# Side-chain swaps in a nanobody against a Paracoccus DUF306 protein

Target, a DUF306 domain-containing protein from Paracoccus (possibly a single domain of it): MRLPVPLGLILPLLAACAPTGPAVPGGPEAWRVLSVGEARPPQGTSPVIRFEPGGRVSGTGACNGFFGPGQITPPVRIGPLGATLMACAPAAMEFDALLHAALGRVDGAAPQPGGQLDLTAAGRPVVRLGSAPAP

Starting nanobody (VHH): QVQLVESGGGLVQPGGSLRLSCAASGFTLSDHPNSWVRQAPGEGFEWVSSISKDGTIKDGDSAKGRFTTSRDDAKNTLYLQMSNLQPEDTGVYYCATMGLDEDGLPRMSWGQGTQVTVSS

A model of the two together, with the target as the first chain:
């Protein structure tokens, strides 16, 4: 007898008859930013987002760090975020501008195969996240 | 291993001055960009200023003309000299730096913050 072992499925605390969605991993684990819309992080950068207890978000863009309020459990919202004001290569600063604009529109989160998580705006993916494997 | 400890906050009257300190341990501040940020009660975070690895300082709008950021590499300490403080400057002030987590991914570190209260 083979049982499916879906990655990221966690036993819910909800009532036995209620539908369950996959839970976000506990603690401030890093989610790699795979894309913002069609834009990918510039080479040599590793943007990440962390969803912390107490409805806080922190992370690093391609250039600047950021933090502020946010959560990906309902009601899903992120921001407004503060960010550092360092100058970097134009591509990195442009990616960060796209990232912050997209995060500000997020109203949903949709788990995906392979340990990925899509942050959505009106049901459309705007930021795609991957789990953070050990290097 | 990274530790940031802010200090120097307190109660001050409008027009007053404070000097905030951020002592770092477990890493060298000048190997990373550092920033001051603040959060007023019930508000989001506002970046106050940043200092790059080479010492270049950038100020946010709230800091221009009133706040001076500096870093003492020998003491591994970041400073924020605040002058002409106004009630709108009330909030918790944090220092922040970027480092790596145990898996080698970027992680922004920040301390517990120091309270600044400007009230008559």
């Amino acid at each position: 007898m083979r049982l499916p072992v879906p990655l990221g499925l966690i036993l819910p605390l909800l009532a036995a008859c209620a539908p369950t969605g996959p839970a976000v991993p506990g603690g401030p684990e890093a989610w790699r930013v795979l894309s913002v819309g069609e834009a990918r992080p510039p080479q040599g950068t590793s943007p990440v987002i962390r969803f912390e207890p107490g409805g806080r978000v922190s992370g690093t863009g391609a250039c600047n760090g950021f933090f502020g309020p946010g959560q990906i459990t309902p009601p899903v919202r992120i921001g407004p975020l503060g960010a550092t004001l360092m100058a970097c290569a134009p591509a990195a600063m442009e990616f960060d501008a796209l990232l912050h604009a997209a995060l500000g529109r997020v109203d949903g989160a949709a788990p995906q195969p392979g340990g990925q998580l899509d942050l959505t705006a009106a049901g459309r993916p705007v930021v795609r996240l991957g789990s953070a494997p050990a290097p | 291993q990274v530790q940031l400890v802010e200090s120097g906050g307190g109660l001050v009257q409008p027009g007053g001055s404070l000097r905030l300190s951020c002592a770092a341990s477990g890493f060298t501040l000048s190997d990373h960009p550092n920033s001051w940020v603040r959060q007023a009660p019930g508000e989001g975070f506002e970046w106050v200023s940043s200092i790059s690895k080479d010492g270049t300082i950038k100020d946010g709008d709230s800091a221009k003309g009133r706040f001076t950021t500096s870093r003492d590499d020998a003491k591994n300490t970041l400073y924020l000299q605040m002058s002409n403080l106004q009630p709108e400057d009330t909030g918790v002030y944090y220092c922040a730096t970027m480092g790596l987590d145990e898996d080698g991914l970027p992680r922004m570190s920040w301390g517990q913050g120091t309270q600044v209260t400007v009230s008559s």

The site combines strands, spanning roughly target Val48 to Pro69, with loops that include the proline- and glycine-rich stretch from target Pro19 to Ala30. The starting nanobody has no reliable placement on the target.

Every swap is made in the binder, on the running best. Numbering is sequential along each chain and follows no antibody scheme. All structures and binding effects are computed estimates that only experiments could confirm.

## Pro106Trp

Where Pro106Trp is made, the binder's predicted affinity slips. The swap trades a rigid proline in CDR3 for a bulky aromatic. Neither version docks convincingly, so contacts cannot explain the drop, and the starting design stays.

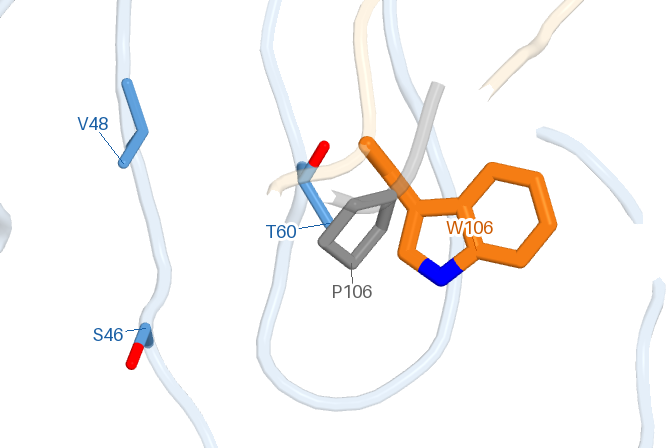
Pro106Trp with target Ser46, Val48 and Thr60, showing the old side chain in gray, the new one in orange and target residues in blue. The close-ups each come from a single predicted structure, whose polar contacts are dashed; the text goes by what most predictions agree on, which may be fewer bonds.

## Leu105Ser

Computationally, the binder carrying Leu105Ser compares unfavorably with the running best. Serine removes hydrophobic surface from CDR3 and adds a hydroxyl. With the pose still uncertain, no particular contact can be blamed. Leucine is kept.

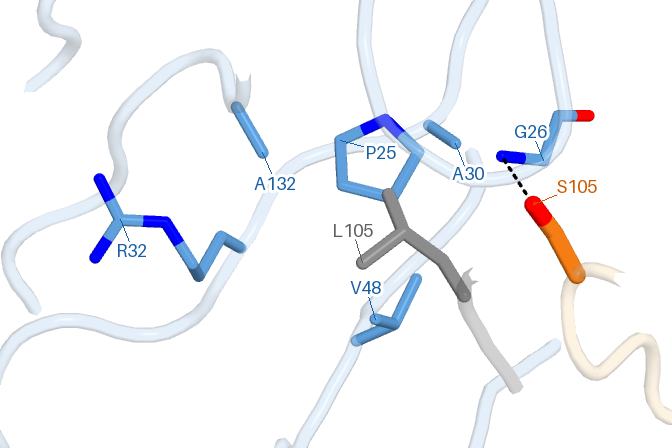
Leu105Ser with target residues including Ala30, Arg32 and Val48.

## Leu105Tyr

Relative to the running best, Leu105Tyr weakens the modelled association with the target. A large aromatic at this CDR3 position does not settle the pose either. Leucine stays, having outperformed both a smaller and a larger replacement.

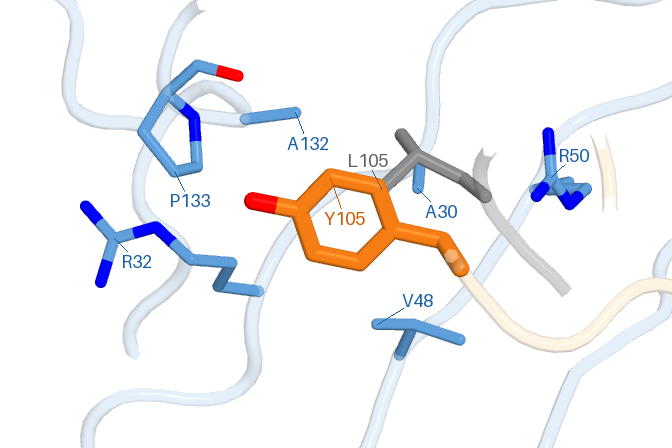
Leu105Tyr with target residues including Arg32, Val48 and Arg50, the old binder overlaid on the new pose.

## Pro106Tyr

With the Pro106Tyr mutant, binding is expected to decrease relative to the running best. Like tryptophan, tyrosine adds bulk and releases proline's backbone constraint. There is no dependable interface to inspect, and the swap is dropped.

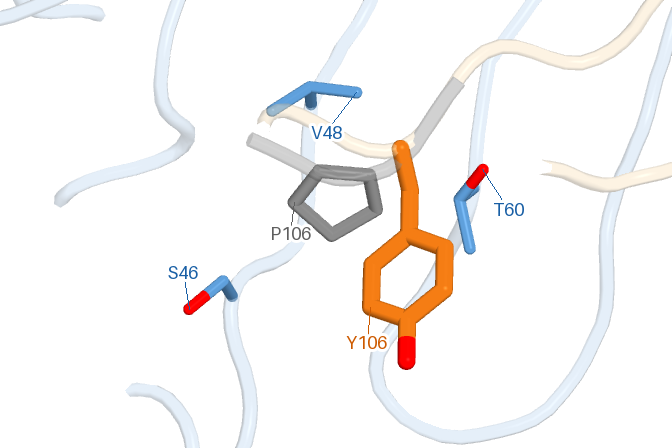
Pro106Tyr with target Ser46, Val48 and Thr60.

## Pro106Val

Carrying Pro106Val, the binder is predicted to bind the target less readily. Valine is close to proline in size, which hints that the ring's hold on the backbone matters beyond bulk. The docking remains too uncertain to check this. Proline stays.

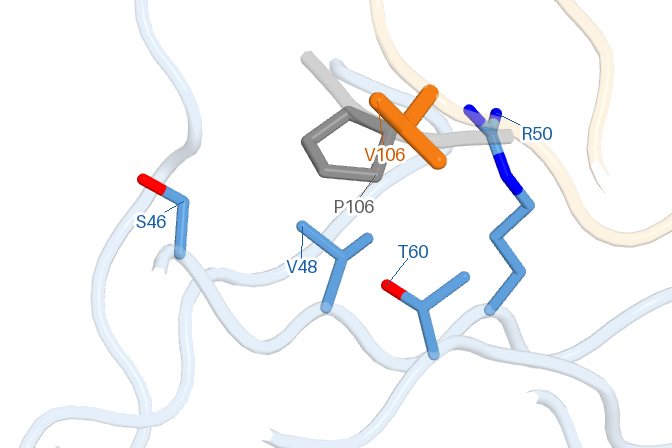
Pro106Val with target Ser46, Val48, Arg50 and Thr60.

## Asp103Pro + Arg107Glu

Where Asp103Pro + Arg107Glu is introduced, computed affinity falls. One swap removes a negative charge and stiffens CDR3, while the other reverses a positive charge. The binder still finds no definite placement, and the two effects cannot be separated. Neither swap is kept.

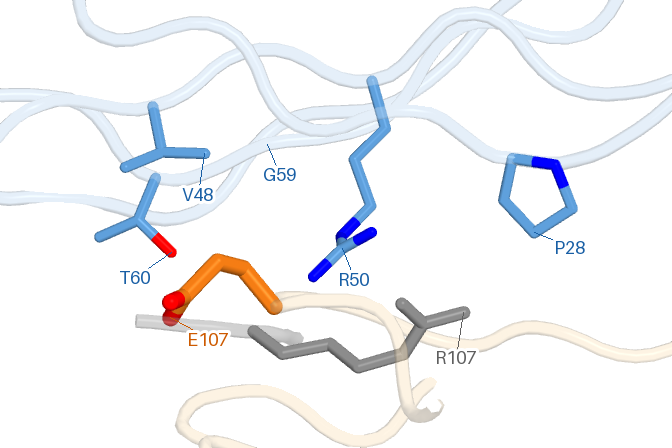
Arg107Glu with target residues including Pro28, Val48 and Arg50.

## Gly99Ile + Asp101Leu

In the calculations, the binder carrying Gly99Ile + Asp101Leu compares favorably with the running best. Contacts can now be read: binder Leu101 lies against target Arg50, while binder Ile99 makes no consistent contact.

Leucine offers a nonpolar surface that can rest along an arginine side chain, and isoleucine may steady CDR3 by replacing a flexible glycine. Either or both could account for the gain. The pair becomes the running best.

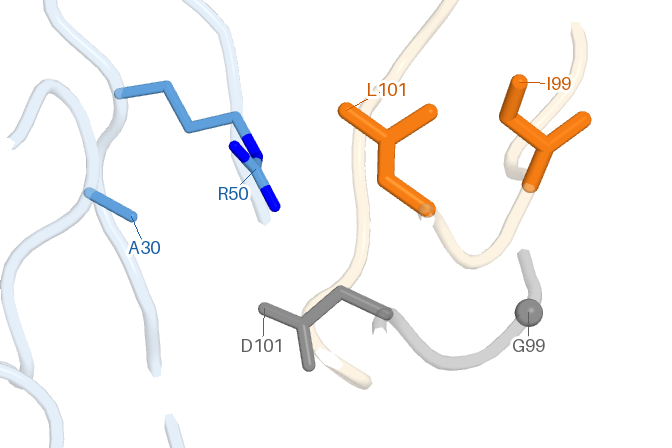
Gly99Ile + Asp101Leu with target Ala30 and Arg50.

## His32Asn

Relative to the running best, His32Asn strengthens the predicted association. In CDR1, His32 has no lasting contact with the target, whereas Asn32 grazes target Pro19, Thr20 and Gly21.

More happens next door. Binder Asp31 now hydrogen-bonds through its backbone to target Thr20, and meets target Gly21 with both packing and a backbone-to-backbone hydrogen bond. The smaller residue probably lets CDR1 approach this loop closely. Asn32 is carried forward.

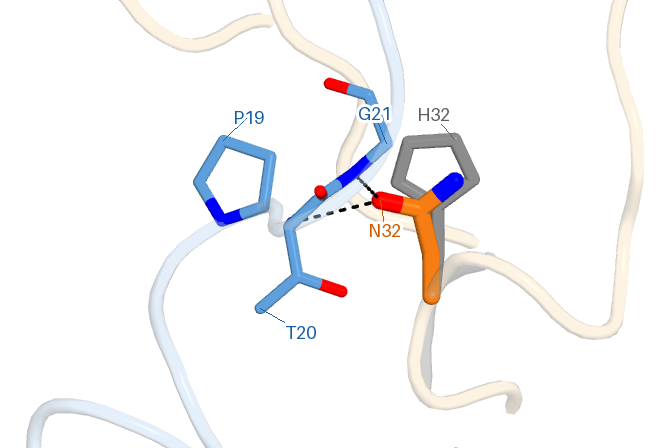
His32Asn with target Pro19, Thr20 and Gly21, the old binder overlaid on the new pose.

## Arg107Phe

With the Arg107Phe mutant, binding is expected to increase greatly over the running best. In CDR3, Arg107 rests against target Pro28 and Arg50 and forms a salt bridge with target Glu52. Phe107 gives up the bridge but lies against the same residues.

A flat, neutral ring plausibly covers the proline and the hydrocarbon parts of the charged side chains, without placing a positive charge beside target Arg50. Elsewhere, binder Asn32, Phe45 and Ile99 gain packing with target Pro19, Pro69 and Val24, respectively. Binder Asp31 loses its backbone hydrogen bond with target Gly21, and binder Met108 leaves target Phe66. This mutant is the new running best.

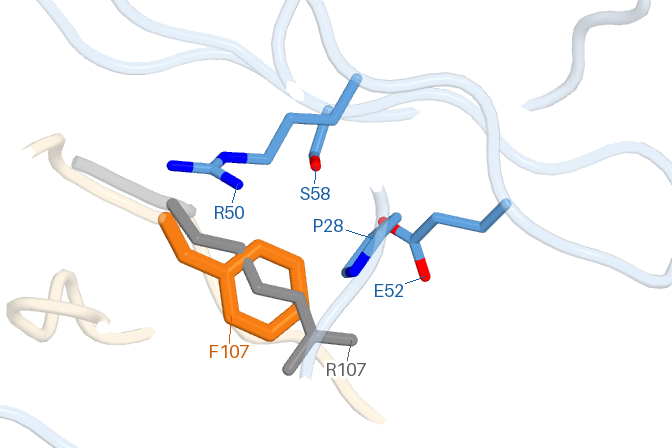
Arg107Phe with target Pro28, Arg50, Glu52 and Ser58.

## Leu101Ile

Carrying Leu101Ile, the binder is predicted to bind much less readily. In the running best, Leu101 now sits against target Val24 and Gly27. Ile101 holds no stable contact, and the pose shifts. Binder Val2 loses target Val24, and binder Asp31 loses target Thr20 and Gly21.

The two side chains are isomers, but isoleucine branches closer to the backbone. Shape therefore seems to matter here as well as hydrophobicity. Leucine stays.

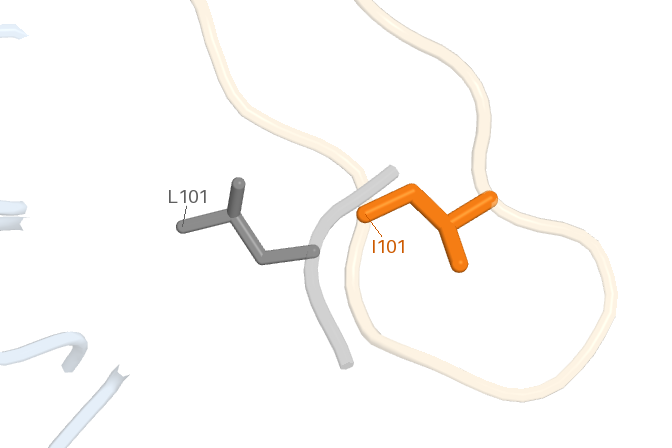
Leu101Ile, with the old binder overlaid on the new pose and no target residue near enough to draw.

## Pro106Leu

Where Pro106Leu is made, predicted affinity drops sharply. Pro106 nestles against target Pro19 and Thr60, and its backbone hydrogen-bonds to target Arg50. Leu106 keeps only Thr60.

The binder moves, and although its Met98 reaches target Met86, its Val2 and Asp31 again let go of the target loop. Proline probably holds CDR3 in a shape that engages loop and strand together, consistent with the earlier losses for tryptophan, tyrosine and valine. The swap is discarded.

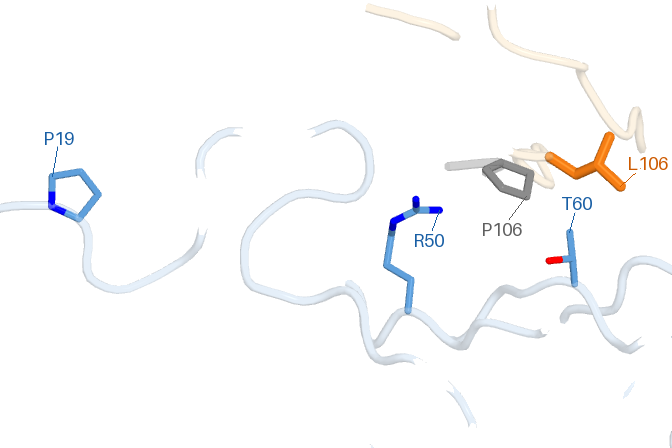
Pro106Leu with target Pro19, Arg50 and Thr60.

## Asp103Asn

Computationally, the binder carrying Asp103Asn falls behind the running best. Asp103 in CDR3 forms a salt bridge with target Arg50, while Asn103 only brushes target Pro135. Binder Leu105 also loses its backbone hydrogen bond to target Arg50, and binder Phe107 loses target Glu52, though binder Met108 regains target Phe66.

Asparagine has nearly the shape of aspartate, so the missing charge is the likely cause. Aspartate is retained.

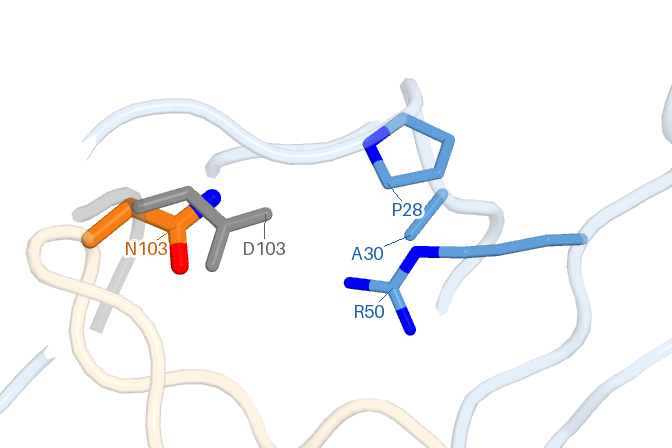
Asp103Asn with target Pro28, Ala30 and Arg50.

## Leu101Asp + Asp103His

Relative to the running best, Leu101Asp + Asp103His greatly weakens the modelled association. The salt bridge to target Arg50 passes from binder position 103 to Asp101, and His103 lies against target Pro135. Position 101 no longer covers target Val24 and Gly27. Binder Glu102 loses target Ala23 and Val24, and binder Leu105 loses target Val48, while binder Met108 again meets target Phe66.

A relocated salt bridge apparently cannot make up for this much lost packing, although the blame cannot be divided between the swaps. Both are dropped.

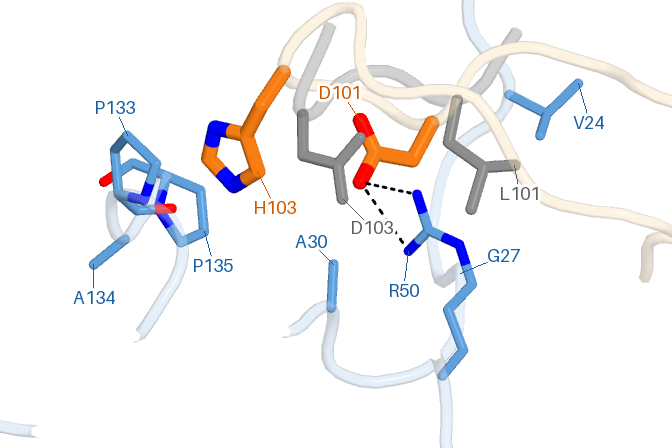
Leu101Asp + Asp103His with target residues including Val24, Gly27, Arg50 and Pro135.

## Leu105Gly

With the Leu105Gly mutant, binding is expected to fall far below the running best. Leu105 rests on target Val48 and hydrogen-bonds through its backbone to target Arg50. Gly105 maintains neither interaction. The pose changes, and binder Val2 and Asp31 lose their hold on the target loop.

Glycine removes a hydrophobic anchor and loosens the backbone. Together with the serine and tyrosine results, this suggests that a medium-sized aliphatic side chain suits the position. Leucine stays.

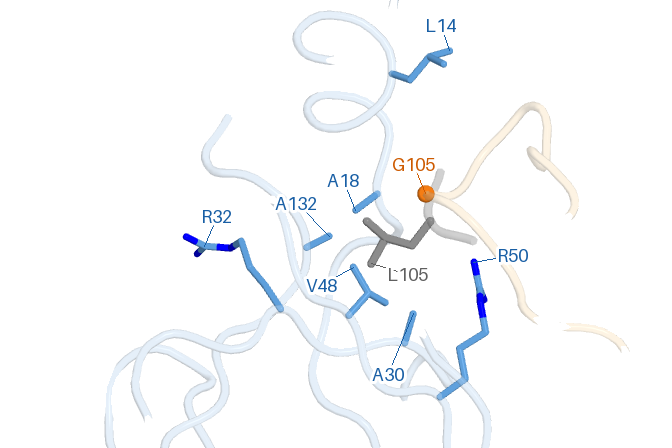
Leu105Gly with target residues including Ala30, Val48 and Arg50.

## Met98Pro

Carrying Met98Pro, the binder is predicted to bind the target more readily. Met98, near the start of CDR3, touches target Pro19 and Thr60, and Pro98 keeps only Pro19. Framework Trp110 of the binder gains a hydrogen bond to target Glu52. Meanwhile, binder Leu100 leaves target Pro19, and binder Gln112 loses its hydrogen bond to target Arg56.

The contacts alone do not explain the gain. Proline may restrain the base of CDR3 in a shape suited to binding. This mutant becomes the running best.

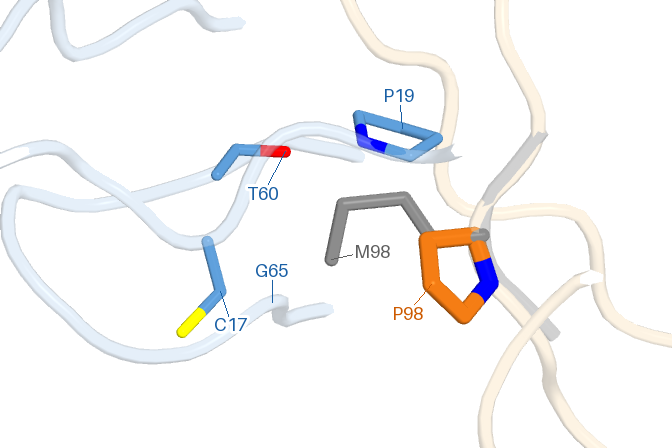
Met98Pro with target Cys17, Pro19, Thr60 and Gly65.

## Asn32Phe + Pro106His

Where Asn32Phe + Pro106His is introduced, computed affinity falls steeply. Asn32 now lies against target Pro19 and hydrogen-bonds to the backbone of target Thr20, whereas Phe32 touches target Val24 instead. His106 keeps proline's contact with target Thr60 and its backbone hydrogen bond to target Arg50, but loses target Pro19. Binder Val2 and Asp31 also detach from the target loop.

Phenylalanine cannot supply asparagine's side-chain hydrogen bond, and histidine lacks proline's rigidity. Either could be responsible, and neither is kept.

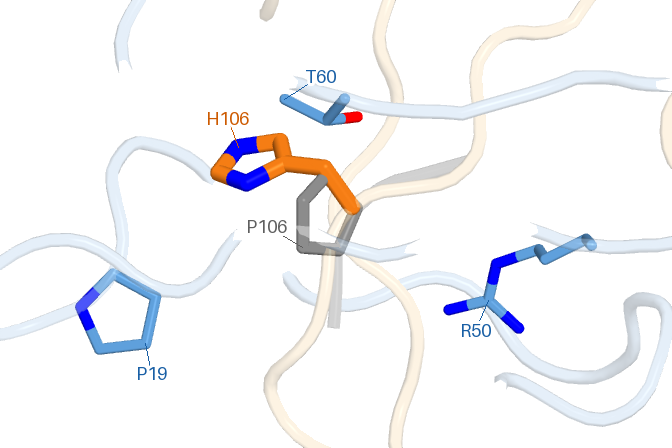
Pro106His with target Pro19, Arg50 and Thr60.

## The resulting nanobody

The best design overall carries His32Asn + Met98Pro + Gly99Ile + Asp101Leu + Arg107Phe. It is predicted to bind far better than the start, with a confidently modelled interface.

Final sequence: QVQLVESGGGLVQPGGSLRLSCAASGFTLSDNPNSWVRQAPGEGFEWVSSISKDGTIKDGDSAKGRFTTSRDDAKNTLYLQMSNLQPEDTGVYYCATPILLEDGLPFMSWGQGTQVTVSS

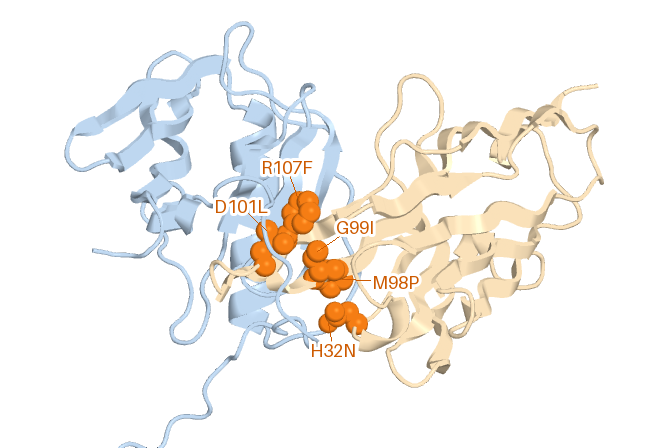
The whole final complex, with the target in pale blue, the binder in pale orange and side chains that differ from the start as orange spheres.

## What this target wants from a binder

Along the target loop from Pro19 to Gly27, the predictions favor close packing and backbone hydrogen bonds. Binder position 32 does best with a small polar asparagine, which joins binder Asp31 and Lys53 in hydrogen-bonding to target Thr20. Binder Pro98 meets target Pro19, and binder Ile99 and Leu101 cover target Val24, whose backbone pairs with binder Leu100 and Glu102.

Around target Arg50, they favor a negative charge at binder position 103, leucine at 105 against target Val48, a rigid proline at 106 and a neutral aromatic at 107.

The modelled interface also draws on the framework. Binder Val37, Phe45 and Trp110 gather around target Phe67, and binder Trp47 meets target Leu85. These positions are untested by swaps.

The predictions argue against replacing binder Pro106, removing the charge at 103, putting a much smaller or larger residue at 105, or exchanging Leu101 even for isoleucine. They also caution against prizing a salt bridge for its own sake, since the largest predicted gain comes from trading one for aromatic packing.